The target is an endonuclease from Sulfuricurvum, or possibly one domain of it. The site considered here combines a stretch of β-strand with two helices, one of which runs to the C-terminal end of the sequence. The binder is an antibody Fv.

Target sequence: MKSSEKAYTLYILKCSDDTYYTGIAVDIEKRLNEHNTSEKGAKYTRSRRPVILMYSETCTDKSTALKRELAIKRMKRAQKEALWTCG

Starting design: VH: EVQLVQSGAEVKKPGASVKVSCKASGYTFTDHPMHWVRQAPGQGLEWIGGILPKYGIPYYRRKFQGRVTMTADTSTSTVYMELSSLRSEDTAVYYCARLKIIESRGSFFFDYWGQGTLVTVSS VL: DVQVTQSPSSLSASVGDRVTITCRSSQSLSSIIAYNLFSWYLHKPGKAPQLLIYDVSTRASGVPDRFSGSGSGTDFTLTISSLQPEDFATYYCLQRSVGQRTFGQGTKVEIK

Co-folded model of the target and the binder:
């Protein structure tokens, strides 16, 4: 019952090459550690370590988080940066 | 040395608008967001919103949406906050504050503040 | 919306006293999330606010060792280990969340 209603965290990372990576995770602390230290991190971020958490927001379920992730990936760089610099 | 110098005190009637300026010096203006915070008499600090001068993109607290406009002029390193449809409750000292970002740490905080601008709204 | 409850609202203390001020967030924050979301400011009448602590526990440049910050989960504290005459002021915590920056209500520290 409860596992189908797990909250997901949508997050944005700044990579070492000054690019941004958007993802979702149930456990953002664990996921961030994977991005920086393990082979379980994404291919994109493994070659661009260290990565720094710039933004996060909680989504009620995976479907909502995936829709939000797609919406953020469509944003221009300026719109993304405004999420954590102005809000 | 970083300095934020604000425009002088204003006295306004209800229904009017006020535009407060904040001139920045001593750093690369476009590298740091500028935020506005106010304090009404006998009250605590209240965040209003911020603007990213690099792109001219503002963000406003929902309470002020529709009444506040923030702009940045990169040629003069100046941020403006305009508040319209003034009410007596808008009487406050208005501060600009620079958001410092330490990207390597993901740190965000207000490190420098302007001297404050008293806006008095009275009939 | 995230709410931040600061306590006490005021206190009276003598020079040399240890003072503790607490902010409680309505949102439980992991240490990674809280890391860059929480700061403390000092404010004296007629002066601009002044940064004391950022990233929960990091002292700003020029802030004396007697100021320290800590916290995780819902509870965050500012401690002044030995109060000095210049420390009588109002203190505010600040928490950032999605689309919002919320100050605590303030704690006025007065001379006894």
């Amino acid at each position: 019952m409860k596992s189908s209603e797990k909250a997901y965290t949508l997050y944005i990372l700044k990579c070492s090459d000054d690019t941004y990576y958007t993802g979702i995770a149930v456990d953002i602390e664990k996921r961030l550690n994977e991005h920086n230290t393990s082979e379980k991190g994404a291919k994109y971020t493994r070659s661009r370590r260290p990565v720094i958490l710039m933004y996060s927001e909680t989504c009620t379920d995976k479907s909502t988080a995936l829709k939000r992730e797609l919406a953020i990936k469509r944003m221009k760089r300026a719109q993304k940066e405004a999420l954590w610099t102005c809000g | 040395e970083v300095q934020l110098v604000q425009s002088g005190a204003e006295v306004k009637k209800p229904g009017a608008s006020v535009k407060v300026s904040c001139k920045a010096s001593g750093y690369t203006f476009t590298d740091h967001p500028m935020h506005w915070v106010r304090q009404a008499p006998g009250q605590g600090l209240e965040w209003i919103g911020g603007i990213l001068p690099k792109y001219g993109i503002p963000y406003y607290r929902r309470k002020f949406q529709g009444r506040v406009t923030m702009t940045a002029d990169t040629s003069t390193s100046t941020v403006y906050m305009e508040l319209s449809s003034l009410r007596s409750e808008d009487t406050a000292v208005y501060y600009c504050a620079r958001l410092k970002i330490i990207e390597s740490r993901g740190s965000f905080f207000f490190d420098y503040w302007g001297q404050g601008t008293l806006v008095t709204v009275s009939s | 919306d995230v709410q931040v409850t600061q306590s006490p609202s005021s206190l009276s203390a003598s020079v040399g006293d240890r003072v503790t001020i607490t902010c409680r967030s309505s949102q439980s924050l992991s240490s990674i999330i809280a890391y860059n979301l929480f700061s403390w400011y000092l404010h004296k009448p007629g002066k601009a606010p002044q940064l004391l602590i950022y990233d929960v526990s990091t002292r700003a440049s020029g802030v004396p060792d007697r100021f320290s910050g800590s916290g995780s989960g819902t509870d965050f504290t500012l401690t002044i280990s030995s109060l000095q005459p210049e420390d009588f002021a109002t203190y505010y915590c600040l928490q950032r969340s999605v689309g919002q920056r919320t100050f605590g209500q303030g704690t006025k520290v007065e001379i006894k």

Binder residues carry the prefix H: for the heavy chain or L: for the light chain, and are numbered sequentially along each chain rather than by an antibody scheme. Target residues have no prefix. The site includes Lys14 and Ile52 to Thr58 in strands, Ile28, Glu29 and Leu32 in one helix, a face of the other from Ala78 to Cys86, and the terminal Gly87.

Each design is made from, and compared with, the best one so far, termed the reference. All structures and effects on binding are computed predictions, not laboratory measurements.

## Design 1: H:Tyr55→Val

With H:Tyr55→Val in CDR-H2, the predicted interaction is essentially undisturbed. The tyrosine rests against Ala78 and hydrogen-bonds to Glu81, whereas valine keeps only the Ala78 contact. The pose shifts, bringing H:Pro33 against Cys86 and L:Tyr35 against Ile52, but drawing H:Ile57 off Ala78 and placing H:Glu103 near the like-charged Glu81. These changes may offset one another. The starting design remains the reference.

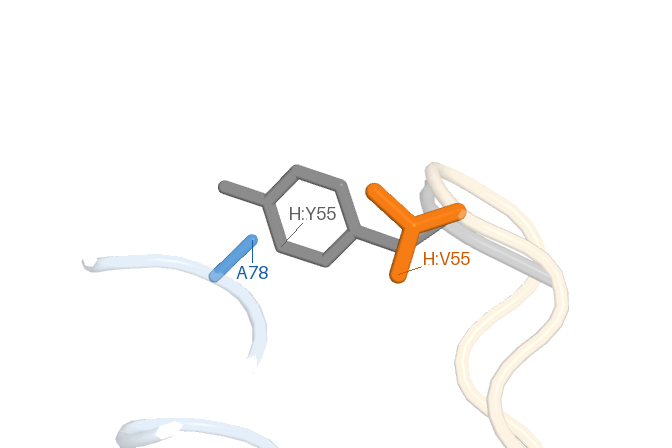
H:Tyr55→Val beside Ala78, with the old binder laid onto the new pose, the old side chain in gray, the new one in orange and target residues in blue. Dashes in these pictures mark polar contacts in a single prediction; only those that persist from model to model count as bonds in the text.

## Design 2: H:Phe108→Pro

What H:Phe108→Pro does is reduce predicted binding. This CDR-H3 phenylalanine lies against Trp84, while proline finds no lasting contact. The H:Tyr55 hydrogen bond to Glu81 and the H:Glu103 salt bridge to Lys14 also disappear. Lost aromatic packing is a plausible cause, and the mutation is discarded.

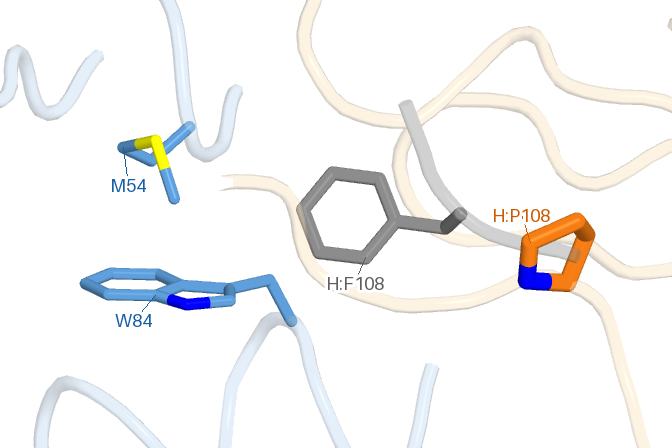
H:Phe108→Pro, shown with Met54 and Trp84.

## Design 3: H:Pro33→His

Under H:Pro33→His, predicted affinity for the target falls sharply. The proline, in CDR-H1, sits against Thr85. The mutant cannot be placed reliably on the target, so its contacts are unknown, but a larger, polar ring may not fit so close to the helix. Proline is retained.

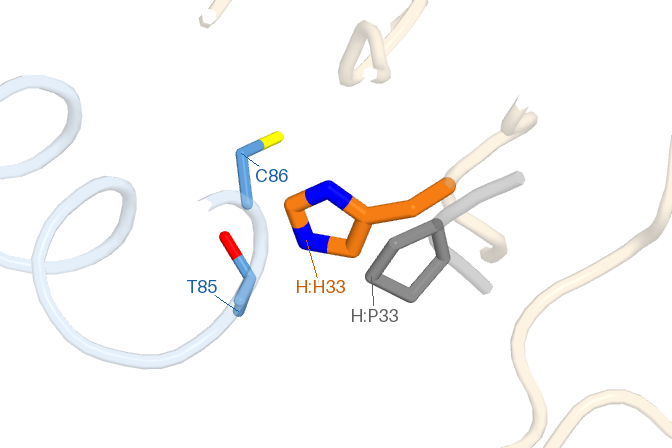
H:Pro33→His, shown with Thr85 and Cys86.

## Design 4: L:Arg101→Asp

As for the L:Arg101→Asp variant, it is predicted to bind far worse. The CDR-L3 arginine hydrogen-bonds to the backbone of Trp84 and Gly87, and with aspartate no trustworthy arrangement of the complex emerges. A short, acidic side chain cannot donate those bonds and is probably ill suited to the oxygen atoms at the target's chain end. The reference is unchanged.

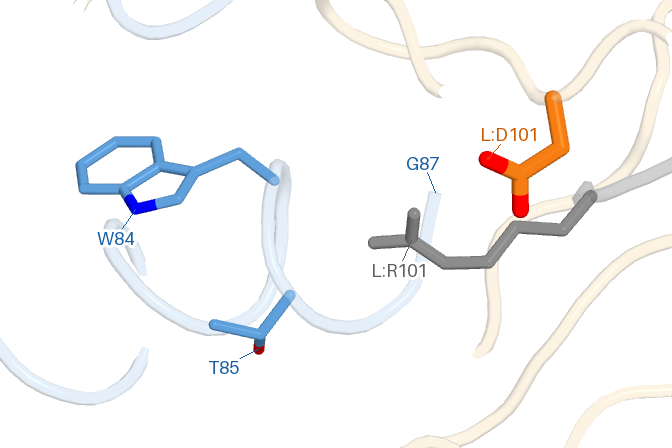
L:Arg101→Asp, shown with Trp84, Thr85 and Gly87.

## Design 5: L:Ile32→Lys

For this binder, L:Ile32→Lys is computed to be roughly neutral. The CDR-L1 isoleucine packs against Glu29 and Leu32, whereas lysine only grazes Glu29, forming no salt bridge despite its opposite charge. New contacts elsewhere may compensate: H:Leu52 with Glu81, H:Glu103 with Met54, and L:Ile33 with Leu53. The mutation is not adopted.

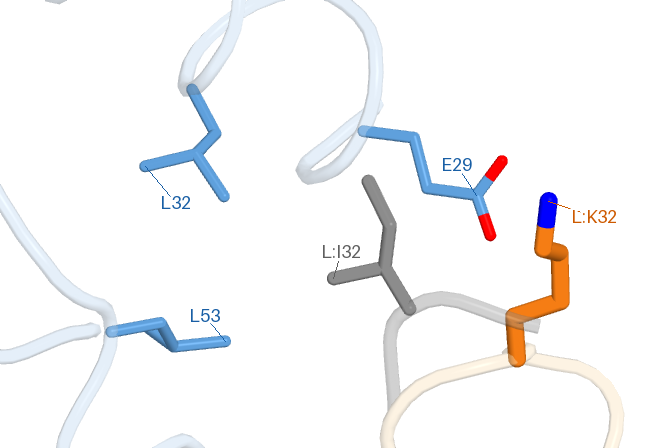
L:Ile32→Lys, shown with Glu29, Leu32 and Leu53.

## Design 6: H:Ile57→Pro

Following H:Ile57→Pro in CDR-H2, the modelled interaction is about as strong as before. Isoleucine covers Ala78 and Ala82, but proline holds no persistent contact, and the H:Tyr55 bond to Glu81 is lost. H:Tyr59 now reaches Ala82 and H:Phe108 meets Met54, which may make up the difference. Isoleucine stays.

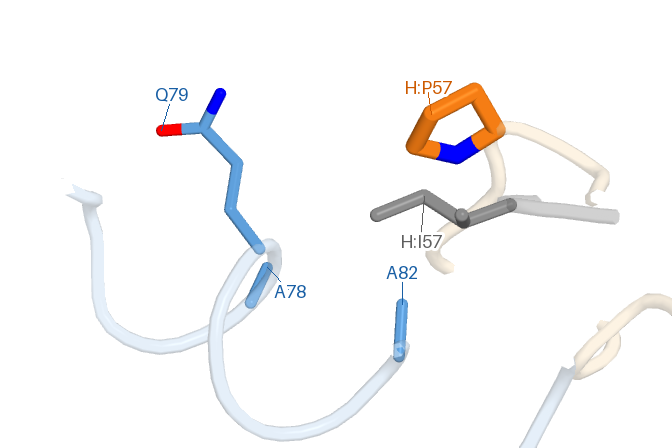
H:Ile57→Pro, shown with Ala78, Gln79 and Ala82.

## Design 7: H:Glu103→Arg

The effect of H:Glu103→Arg is to leave predicted binding much as it was. The CDR-H3 glutamate lies against Lys14 and forms a salt bridge with it, but is also close to the acidic Asp18. Arginine merely brushes Lys14, Tyr20 and Ile52, and the H:Tyr55 bond to Glu81 again lapses. The salt bridge thus seems to bring little net benefit, perhaps because repulsion from Asp18 offsets it. The reference keeps glutamate.

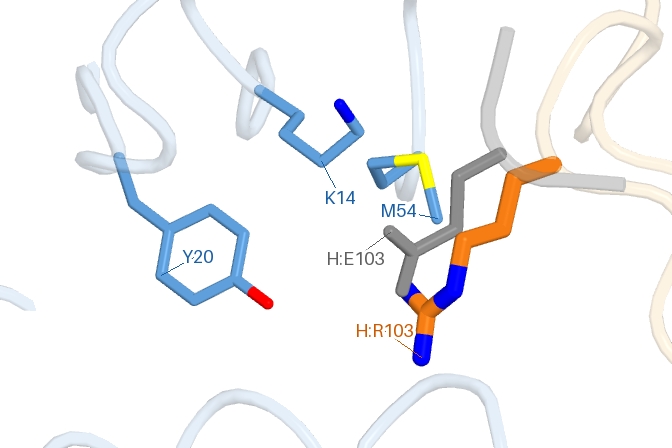
H:Glu103→Arg, shown with Lys14, Tyr20 and Met54.

## Design 8: L:Val98→Pro

Under L:Val98→Pro, computed affinity goes up. Both residues pack against Glu57 from CDR-L3, so the contacts do not explain the gain. Proline restricts the backbone, and an effect on loop shape is possible but unproven. This design becomes the reference.

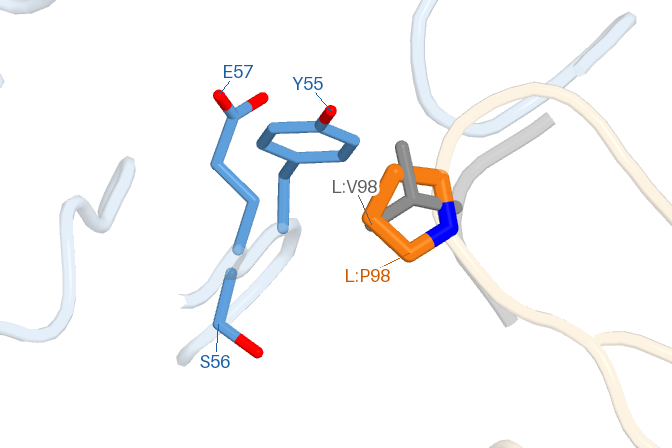
L:Val98→Pro, shown with Tyr55, Ser56 and Glu57.

## Design 9: L:Pro98→Arg

The L:Pro98→Arg variant is expected to bind about as well as the reference. It exchanges packing against Glu57 for a hydrogen bond to the Thr58 backbone, while L:Arg96 gains contact with Gly87. A long, flexible donor can apparently make up for whatever proline provides, but offers no clear advance, so proline is kept.

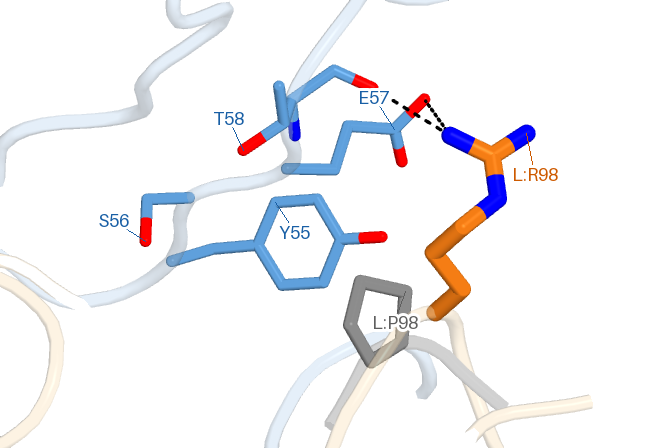
L:Pro98→Arg, shown with Tyr55, Ser56, Glu57 and Thr58.

## Design 10: L:Pro98→Trp

For this binder, L:Pro98→Trp hinders predicted binding. Tryptophan extends the Glu57 contact to Tyr55 and Ser56, and H:Ile57 picks up Ala82. The broader contact does not account for the decline, although accommodating a bulky, rigid ring against the strand may carry a cost. Proline again remains.

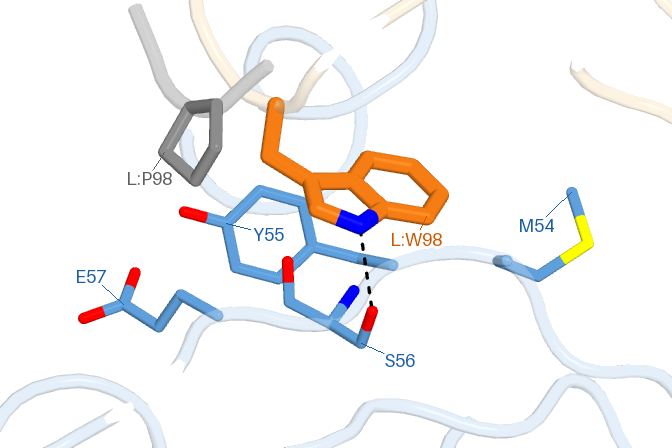
L:Pro98→Trp, shown with Met54, Tyr55, Ser56 and Glu57.

## Design 11: H:Gly106→Pro

Owing to H:Gly106→Pro, the predicted interaction is reinforced. The CDR-H3 glycine only skims Ile52, Leu53 and Met54, whereas proline settles against Met54. In addition, H:Glu103 is no longer close to Asp18. Nonpolar packing, a stiffer loop and reduced repulsion could all contribute. The mutation joins L:Pro98 in the reference.

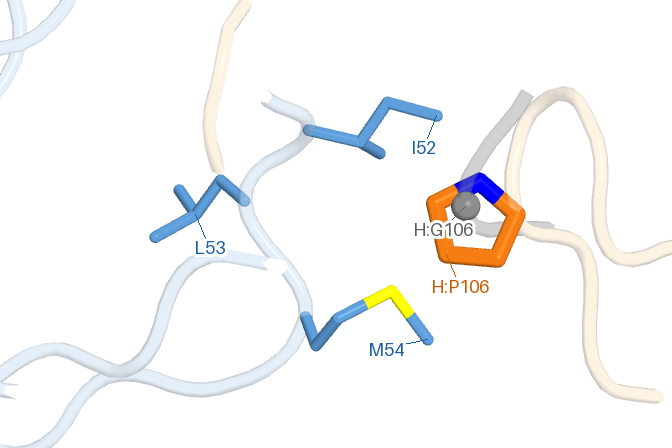
H:Gly106→Pro, shown with Ile52, Leu53 and Met54.

## Design 12: H:His35→Arg

What H:His35→Arg does is greatly reduce modelled binding. The CDR-H1 histidine hydrogen-bonds to the Thr85 backbone and rests against Cys86. Arginine preserves these contacts and adds a bond to the Cys86 backbone, while H:Pro106 reaches Ile52. However, the framework residue H:Trp47 parts from Gly87, and L:Arg101 loses its bond to Trp84. The longer side chain may unseat the target's chain end, and it is rejected.

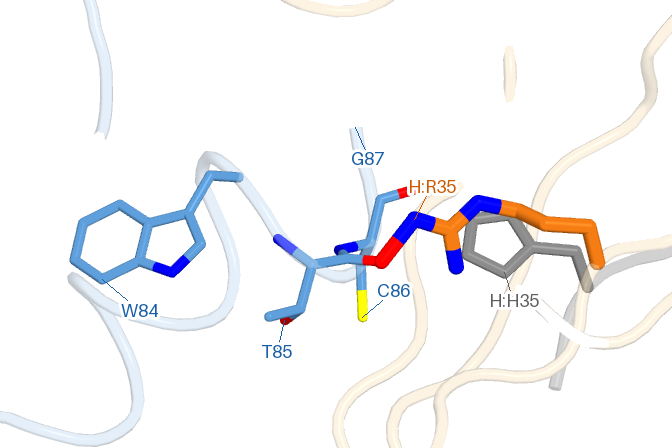
H:His35→Arg, shown with Trp84, Thr85, Cys86 and Gly87.

## Design 13: L:Leu37→Arg

Under L:Leu37→Arg, predicted affinity rises. The CDR-L1 leucine has no stable contact with the target, but arginine hydrogen-bonds to both the backbone and the side chain of Ser56. Its reach and donor groups seem well matched to this polar point on the strand. L:Pro98 also gains contact with Tyr55, although L:Arg101 gives up its bond to Trp84. The mutation is carried into the reference.

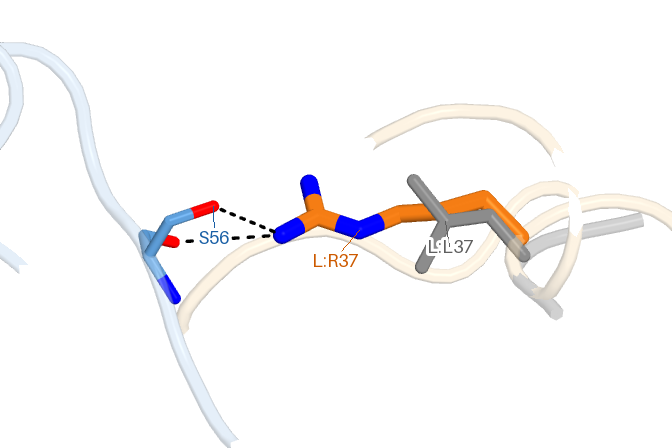
L:Leu37→Arg, shown with Ser56.

## Design 14: H:His35→Trp

As for the H:His35→Trp variant, it is computed to bind far worse. Tryptophan keeps the Thr85 backbone bond and the Cys86 contact, and H:Tyr55 gains packing against Glu81, but H:Trp47 again separates from Gly87. Since arginine and tryptophan share this loss despite their different chemistry, excess size is the likely common cause. Histidine is retained.

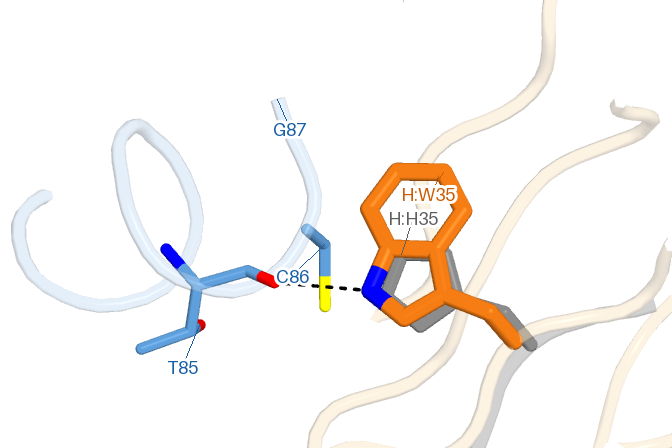
H:His35→Trp, shown with Thr85, Cys86 and Gly87.

## Design 15: H:Lys100→Arg

For this binder, H:Lys100→Arg is predicted to be about neutral. Neither residue engages the target consistently from this CDR-H3 position, and the charge is conserved. The H:Tyr55 bond to Glu81 disappears without evident cost. The reference stands.

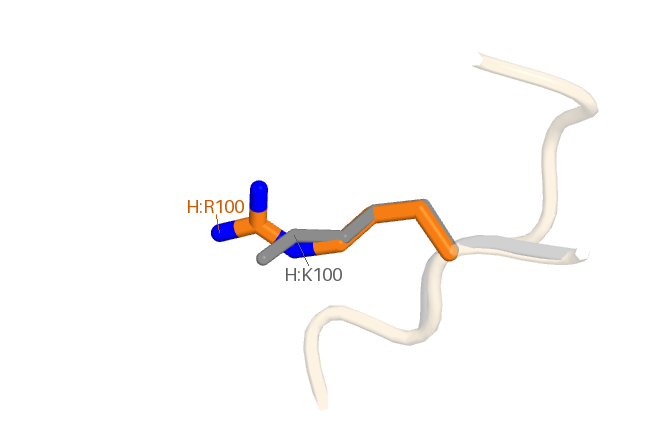
H:Lys100→Arg, with no target residue near enough to be drawn.

## The final design and the target's preferences

The best design overall is Design 13, which combines L:Val98→Pro, H:Gly106→Pro and L:Leu37→Arg. It is predicted to bind far better than the starting design, and its interface is modelled with confidence.

Final design: VH: EVQLVQSGAEVKKPGASVKVSCKASGYTFTDHPMHWVRQAPGQGLEWIGGILPKYGIPYYRRKFQGRVTMTADTSTSTVYMELSSLRSEDTAVYYCARLKIIESRPSFFFDYWGQGTLVTVSS VL: DVQVTQSPSSLSASVGDRVTITCRSSQSLSSIIAYNRFSWYLHKPGKAPQLLIYDVSTRASGVPDRFSGSGSGTDFTLTISSLQPEDFATYYCLQRSPGQRTFGQGTKVEIK

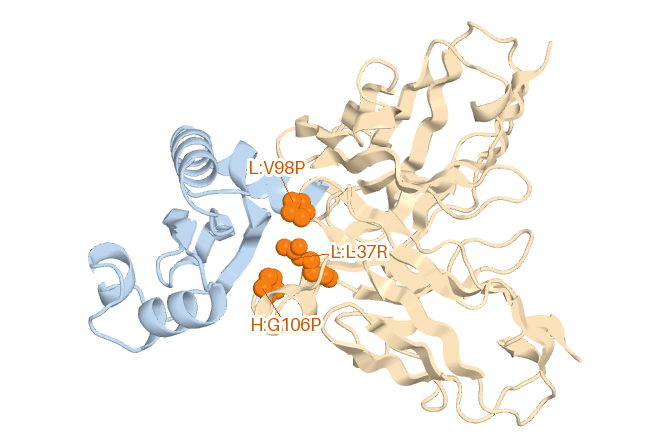
The whole final complex, with the target in pale blue, the binder in pale orange and the side chains that differ from the start as orange spheres.

The predictions favor, above all, a close fit around Trp84 to Gly87. This means a compact proline at H:33, histidine at H:35, an aromatic ring at H:108, and arginine at L:101 donating to the Gly87 backbone. H:Trp47, H:Tyr59, H:Leu99 and H:Ile101 also line this region, though they are not varied here. Along the strand, the predictions favor proline at H:106 against Met54, a long hydrogen-bond donor at L:37 for Ser56, and proline at L:98, where arginine does about as well.

H:55, H:57, H:103 and L:32 each tolerate the replacement tried, and the polar links to Glu81 and Lys14 appear dispensable. The changes to avoid, by these predictions, are larger residues at H:33 or H:35, an acid at L:101, proline at H:108 and tryptophan at L:98, even where such a change adds contacts.